# Redesigning a minibinder against the exonuclease VII small subunit

The target was the small subunit of exodeoxyribonuclease 7 from Gemmatimonadota, part of a bacterial enzyme that degrades single-stranded DNA.

Target sequence: MATFEQVLARLEEIVEEMNRDQVPLDRALALFEEGIGHLRQATAELGRAEAAVKVLTERTDGVLEATALGE

Its binding site was largely helical, with hydrophobic side chains such as Leu11, Val15, Met18, Phe32 and Ile36 alongside the charged Glu12, Glu33 and Arg40. The starting minibinder, 79 residues long, met this surface mainly with its first two helices.

Starting binder sequence: MSKKRRVALKLLEFLKENKDKLSRKLQRRYLILAAEMYILVEAGFDDEARRLLRRFKEEFSSEADWDELERAIERVLSD

Backbone model:
């Protein structure tokens, strides 16, 4: 539920801050890793990296009700 | 620094250097790619990460120097 939105929110925060030239790279990396941590917890199973990647990709393409977990 | 973190840092550094050439939509797409590569490299699937970057480069080949990025990532992955 909220965890996928948390990943997107962290990525969008990075986009926004870089466009304002306000993010040092070490902070951007920390936000990035935090967002990924939420994604792995949201797949619940310590899911295989491929499954996590597919869920993230499918959810962000804007038409993603056909999430293909476990591929 | 771990390999996954070095990859992510290179990807973020490239975005910072090239953000003015990239639309907000492409910046988001790029950060999603970066997350995918981090997860794959963390799990030891370096070849899959290479393939994702190559596929991204082929789709968006005119917007930035993606070949320079690909060389930089390869140096990290070969290290």
């Amino acid at each position: 539920m909220a965890t996928f939105e948390q990943v997107l929110a962290r990525l969008e925060e990075i986009v926004e801050e870089m466009n304002r030239d306000q993010v040092p790279l070490d902070r951007a990396l920390a936000l990035f890793e935090e967002g990924i941590g939420h994604l792995r917890q949201a797949t619940a199973e310590l899911g295989r990296a491929e499954a996590a990647v597919k869920v993230l990709t499918e959810r962000t393409d804007g038409v993603l009700e056909a999430t293909a977990l476990g591929e | 620094m771990s390999k996954k973190r070095r990859v992510a840092l290179k990807l973020l550094e490239f975005l910072k250097e090239n953000k003015d050439k990239l639309s907000r939509k492409l910046q988001r797409r790029y950060l999603i790619l970066a997350a995918e590569m981090y997860i794959l490299v963390e799990a030891g699937f370096d070849d899959e990460a290479r393939r994702l970057l190559r596929r991204f480069k082929e789709e968006f080949s005119s917007e930035a120097d993606w070949d320079e990025l690909e060389r930089a990532i390869e140096r990290v992955l070969s290290d």

All structures and effects described here come from computational predictions assessed at the interface, and none was measured.

## R28E

R28E left predicted affinity about the same. Binder Arg28, on the second helix, had formed a salt bridge with target Glu12, whereas the glutamate only grazed target Val15. That salt bridge therefore seemed to contribute little. The starting design remained the current lead.

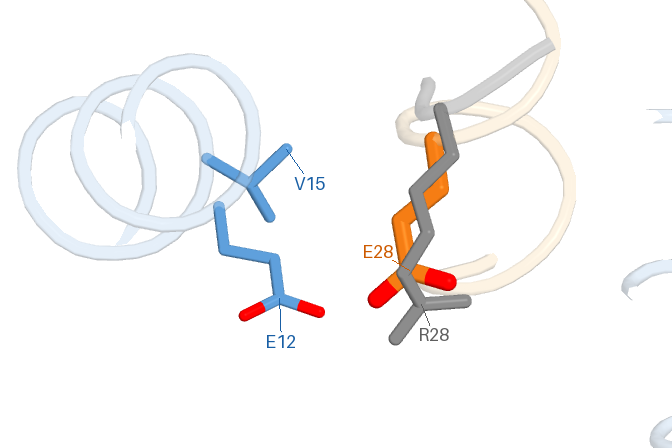
R28E is shown with target Glu12 and Val15, with the old side chain gray, the new one orange and target residues blue. Each close-up shows one of several predicted models, with close polar atoms joined by dashes; the text goes by what most predictions agree on, which may be fewer bonds.

## L9P + A34V + E48W

With L9P + A34V + E48W, predicted affinity was much lower, and no reliable complex emerged. Binder Leu9 had rested on target Leu25 and binder Ala34 on target Phe32, while binder position 48 had no steady contact. Proline could have disrupted the first helix, or valine crowded the aromatic ring. The design was dropped.

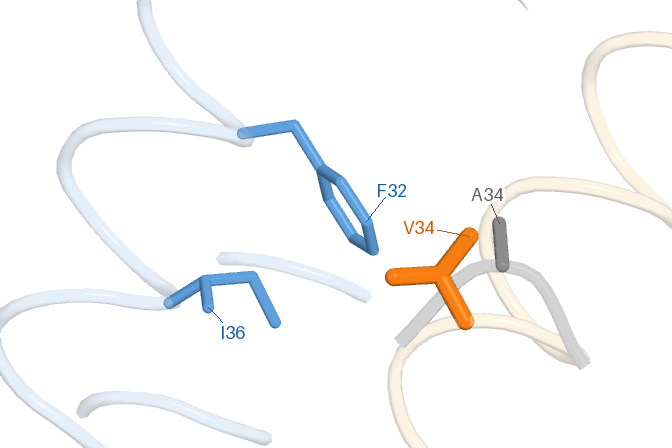
A34V is shown with target Phe32 and Ile36.

## R5K + E36T + E42Y

Predicted affinity was lower for R5K + E36T + E42Y, which had an uncertain binding pose and was set aside. Binder Arg5 and Glu42 had formed salt bridges with target Glu33 and Arg40, respectively, and binder Glu36 had hydrogen-bonded to target Thr57. Disturbing these polar pairings was a plausible cause, though their shares could not be separated.

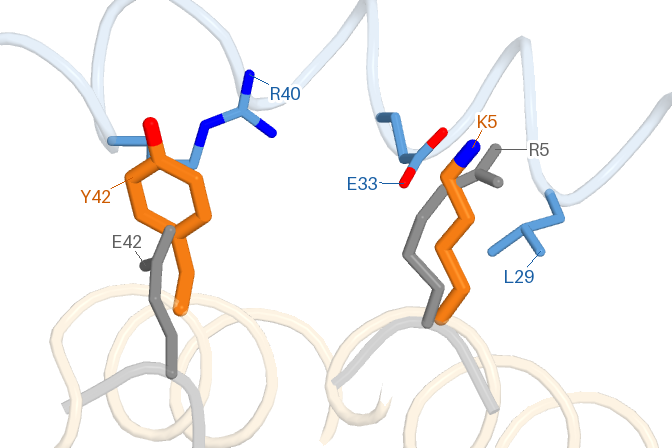
R5K and E42Y are shown with target Leu29, Glu33 and Arg40.

## A35E + L52A

A35E + L52A gave higher predicted affinity and became the current lead. Binder Ala35 had touched target Phe32 and Ile36, and glutamate kept both while reaching target Leu11. A carboxylate is an odd fit among hydrophobic residues, so the extra reach of its aliphatic stem may have been what helped.

Binder position 52 made no steady contact either way, but an indirect effect remained possible. The interface also shifted: binder Arg29 gained target Thr57, and binder Ile39 traded target Ala49 and Ala52 for target Leu39.

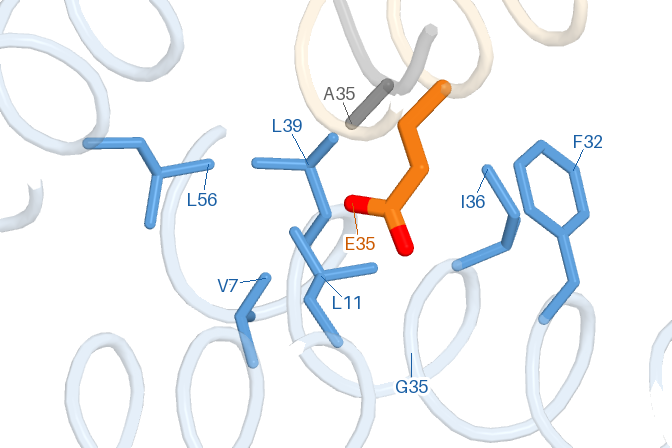
A35E is shown with target Leu11, Phe32, Gly35 and Ile36.

## R28L + I39L + S62E

Predicted affinity was higher with R28L + I39L + S62E, which took over as the current lead. Binder Arg28 had paired with target Glu12 and touched target Thr60. Leucine gave up the salt bridge but packed against target Leu11, Glu12, Val15, Thr60 and Leu64.

Binder Leu39 kept the isoleucine's partners, and binder position 62 stayed off the interface. Hydrophobic packing at position 28 was thus the likeliest source of the gain, consistent with the earlier indifference to charge there, although it was not tested alone.

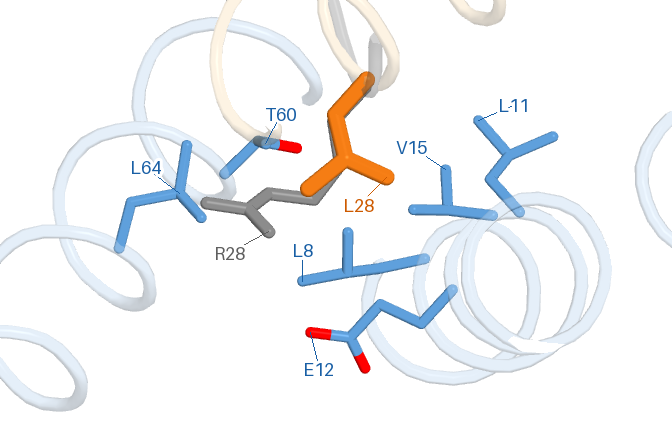
R28L is shown with target Leu11, Glu12, Val15, Thr60 and Leu64.

## K16F + R24K

K16F + R24K had much lower predicted affinity, could not be placed confidently on the target and was discarded. In the current lead, binder Lys16 lay against target Met18 and hydrogen-bonded to the backbone of target Val23, while binder Arg24 now paired with target Glu12. The phenyl ring may have been too bulky, or lysine a poor geometric substitute for arginine.

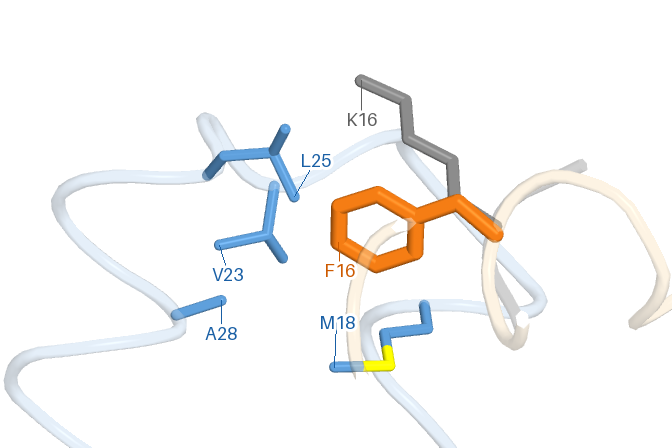
K16F is shown with target Met18, Val23, Leu25 and Ala28.

## K25S + L31V + Y38F

For K25S + L31V + Y38F, predicted affinity was far lower and the pose was unreliable, so the current lead stood. Binder Lys25 had touched target Leu64, and binder Leu31 had packed against target Leu11 and Ile14. Binder Tyr38 had covered target Phe32 and Ile36 while hydrogen-bonding to target Glu33. Two replacements shortened packing side chains and the third removed a hydroxyl, and any of them could have mattered.

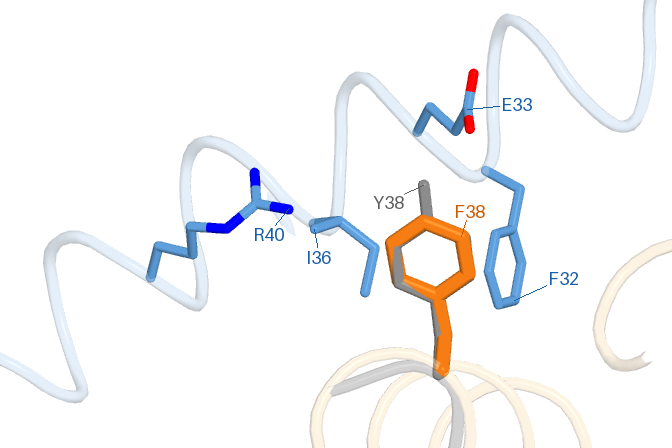
Y38F, laid onto the earlier design's pose, is shown with target Phe32, Glu33, Ile36 and Arg40.

## R29H + L31F

R29H + L31F also gave much lower predicted affinity and was not kept. At binder position 29, a salt bridge with target Asp61 became a hydrogen bond. Binder Phe31 left target Leu11 but touched target Ile14, Val15, Met18 and Phe32. Meanwhile, binder Leu15 and Lys16 lost target Met18, suggesting that the ring gained its contacts at the first helix's expense.

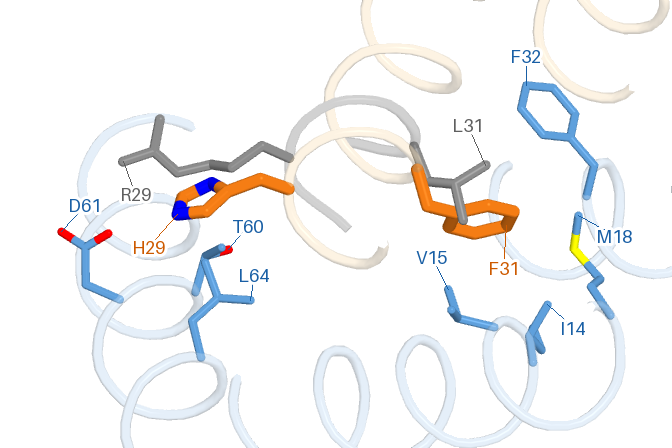
R29H and L31F are shown with target Ile14, Val15, Met18, Phe32, Thr60 and Asp61.

## L40Y + A43E

Predicted affinity was higher with L40Y + A43E, and this design became the current lead. Neither position on the binder's second helix had been in steady contact beforehand. Afterwards, binder Tyr40 only brushed target Glu50, binder Glu43 had no steady partner, and binder Lys16 lost its hydrogen bond to target Val23. These contacts did not explain the gain.

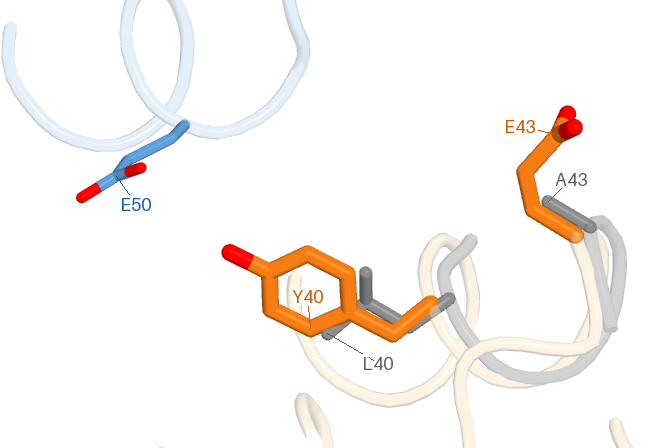
L40Y and A43E are shown with target Glu50.

## K16N

K16N alone gave higher predicted affinity and was carried forward as the current lead. Asparagine packed against target Met18 as lysine had, while binder Lys19 lost a salt bridge with target Asp21. The contacts offered no clear reason for the improvement. A compact side chain may simply have suited this spot, which would also fit the earlier result with phenylalanine.

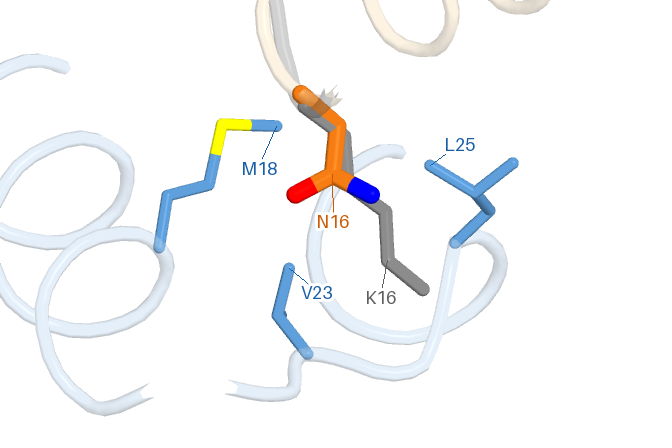
K16N is shown with target Met18, Val23 and Leu25.

## K25E + L31M

With K25E + L31M, predicted affinity was much lower, and the design was dropped. Binder Glu25 still touched target Leu64, and binder Met31 added target Phe32 to the leucine's partners. Their neighbors fared less well: binder Arg24 lost its salt bridge with target Glu12, binder Leu28 lost target Val15, and binder Arg29 lost target Thr57. The second helix seemed less well seated.

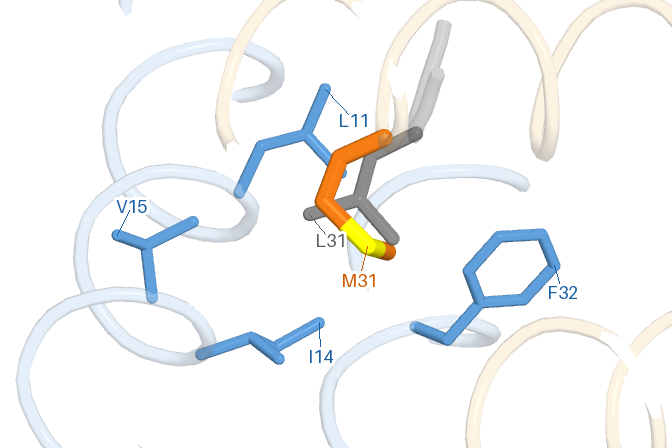
L31M is shown with target Leu11, Ile14, Val15 and Phe32.

## E13L + R24F

E13L + R24F had lower predicted affinity, leaving the current lead unchanged. Binder Leu13 touched target Leu25, as the glutamate had. Binder Phe24 replaced the salt bridge to target Glu12 with packing against target Glu12 and Val15, while binder Leu28 lost target Val15 and Leu64. The ring may have competed with that leucine as well as sacrificing a charge pair.

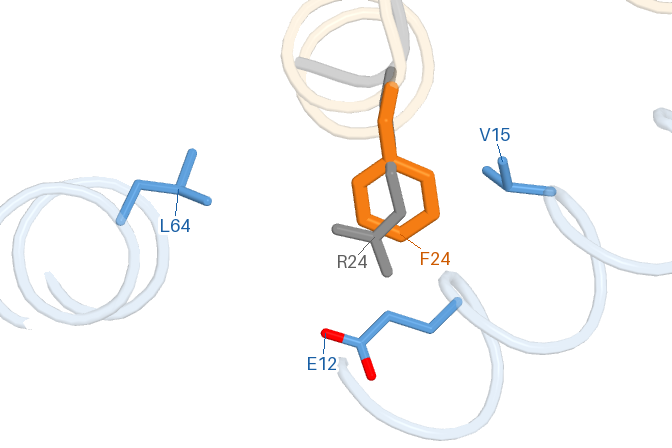
R24F is shown with target Glu12, Val15 and Leu64.

## K25E + L33A

Predicted affinity was lower for K25E + L33A, and neither replacement was kept. Binder position 33 had no steady contact before or after, and binder Glu25 retained target Leu64. Once again, binder Arg24 lost its pairing with target Glu12 and binder Leu28 lost target Val15. This recurrence implicated Glu25, perhaps because it added negative charge near acidic target residues such as Asp61.

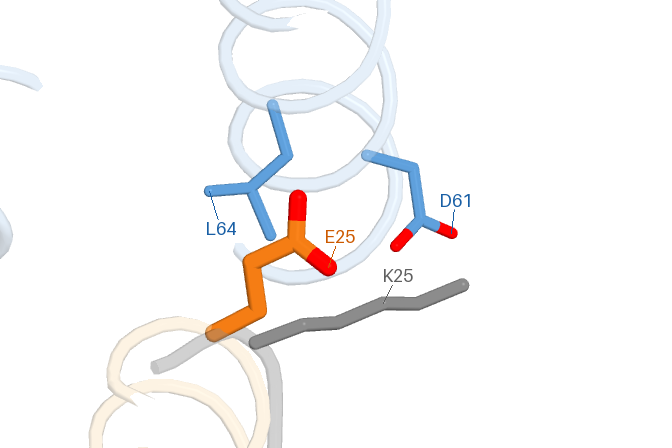
K25E is shown with target Asp61 and Leu64.

## L9M + K25E + L31M

L9M + K25E + L31M gave far lower predicted affinity and was discarded. Binder Met9 added target Leu25 to its position's contact with target Leu29, and binder Met31 again reached target Phe32. However, binder Leu12 lost that phenylalanine, and the losses at binder Arg24 and Leu28 recurred. Both designs pairing Glu25 with Met31 fell further than the one pairing it with Ala33, hinting that methionine at position 31 carried its own cost.

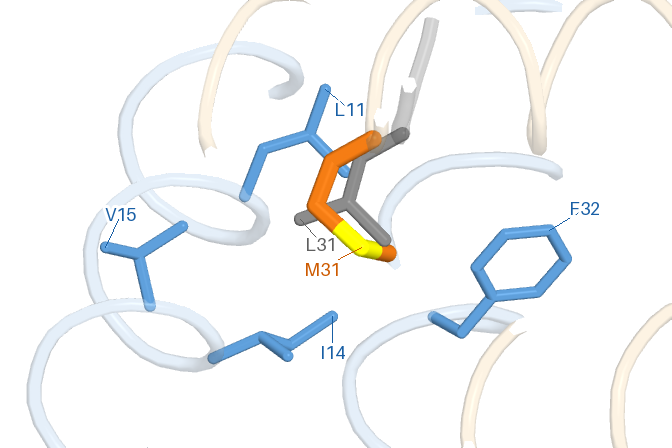
L31M is shown with target Leu11, Ile14, Val15 and Phe32.

## K19R + E36D

For K19R + E36D, predicted affinity was much lower, so the current lead stayed. Binder Arg19 preserved the lysine's packing and backbone hydrogen bond with target Met18, but the shorter binder Asp36 no longer reached target Val53. Binder Leu12 also lost target Met18, and binder Arg24 lost its salt bridge. The shortening was the more visible defect, though arginine could not be cleared.

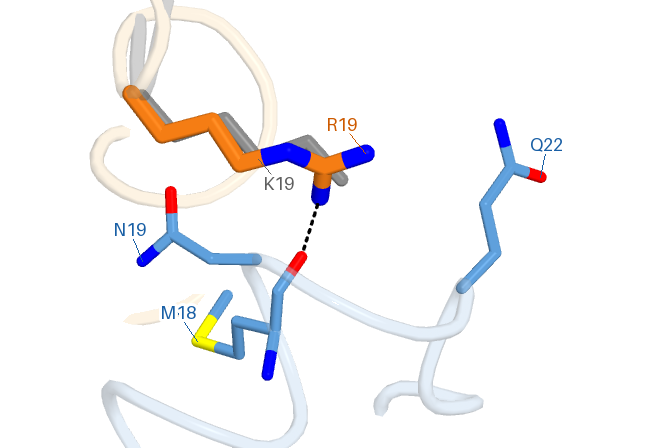
K19R is shown with target Met18, Asn19 and Gln22, with the old binder laid onto the new pose.

## R29H + Y38L

Predicted affinity was far lower with R29H + Y38L, which yielded no dependable pose and was not kept. Histidine is shorter than arginine and usually neutral, so it was a poor candidate to maintain the salt bridge with target Asp61. Leucine offered neither binder Tyr38's ring against target Phe32 and Ile36 nor its hydroxyl for target Glu33. Either loss could have contributed.

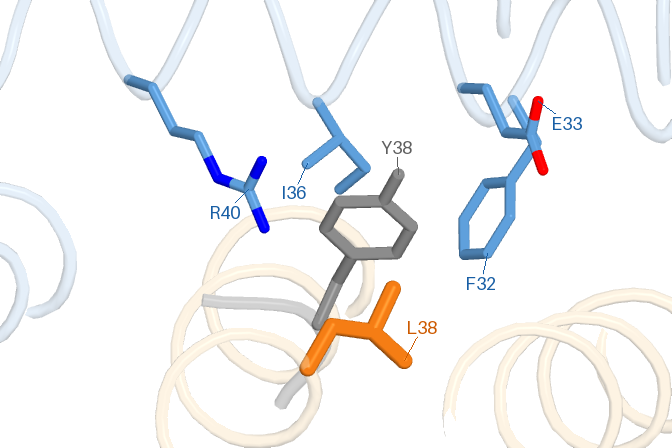
Y38L is shown with target Phe32, Glu33, Ile36 and Arg40.

## The final design

The best design was the one completed by K16N, carrying K16N + R28L + A35E + I39L + L40Y + A43E + L52A + S62E. Its predicted affinity was much higher than that of the starting binder, and its interface was modelled with confidence.

Final binder sequence: MSKKRRVALKLLEFLNENKDKLSRKLQLRYLILAEEMYLYVEEGFDDEARRALRRFKEEFSEEADWDELERAIERVLSD

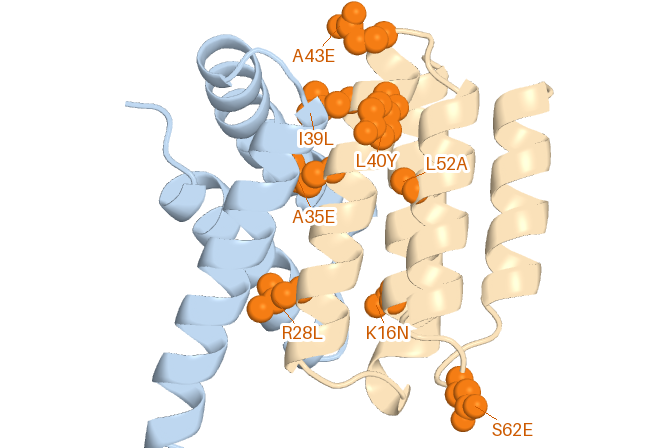
The whole final complex is shown with the target pale blue, the binder pale orange and side chains that differ from the start as orange spheres.

## What this target wants from a binder

The predictions favored hydrophobic packing with side chains of well-matched size. On the binder's second helix, that meant Leu28 against target Leu11, Val15 and Leu64, Leu31 against target Leu11 and Ile14, and Ile32 against target Leu56. Around target Phe32 and Ile36, the best model placed a small Ala34, a longer Glu35 and the ring of Tyr38. On the first helix, binder Leu12 spanned target Met18, Leu29 and Phe32, and asparagine was preferred to lysine at position 16.

The favored design also kept complementary polar groups: binder Arg5 and Tyr38 for target Glu33, binder Arg24 for target Glu12, binder Arg29 for target Asp61, and binder Glu42 for target Arg40.

The predictions argued against glutamate at binder position 25, shortening Glu36, proline in the first helix, and replacing Arg24, Arg29, Leu31 or Tyr38. These warnings all came from combined replacements, so individual blame remained uncertain. Extra contacts at one position were a poor guide whenever its neighbors lost theirs.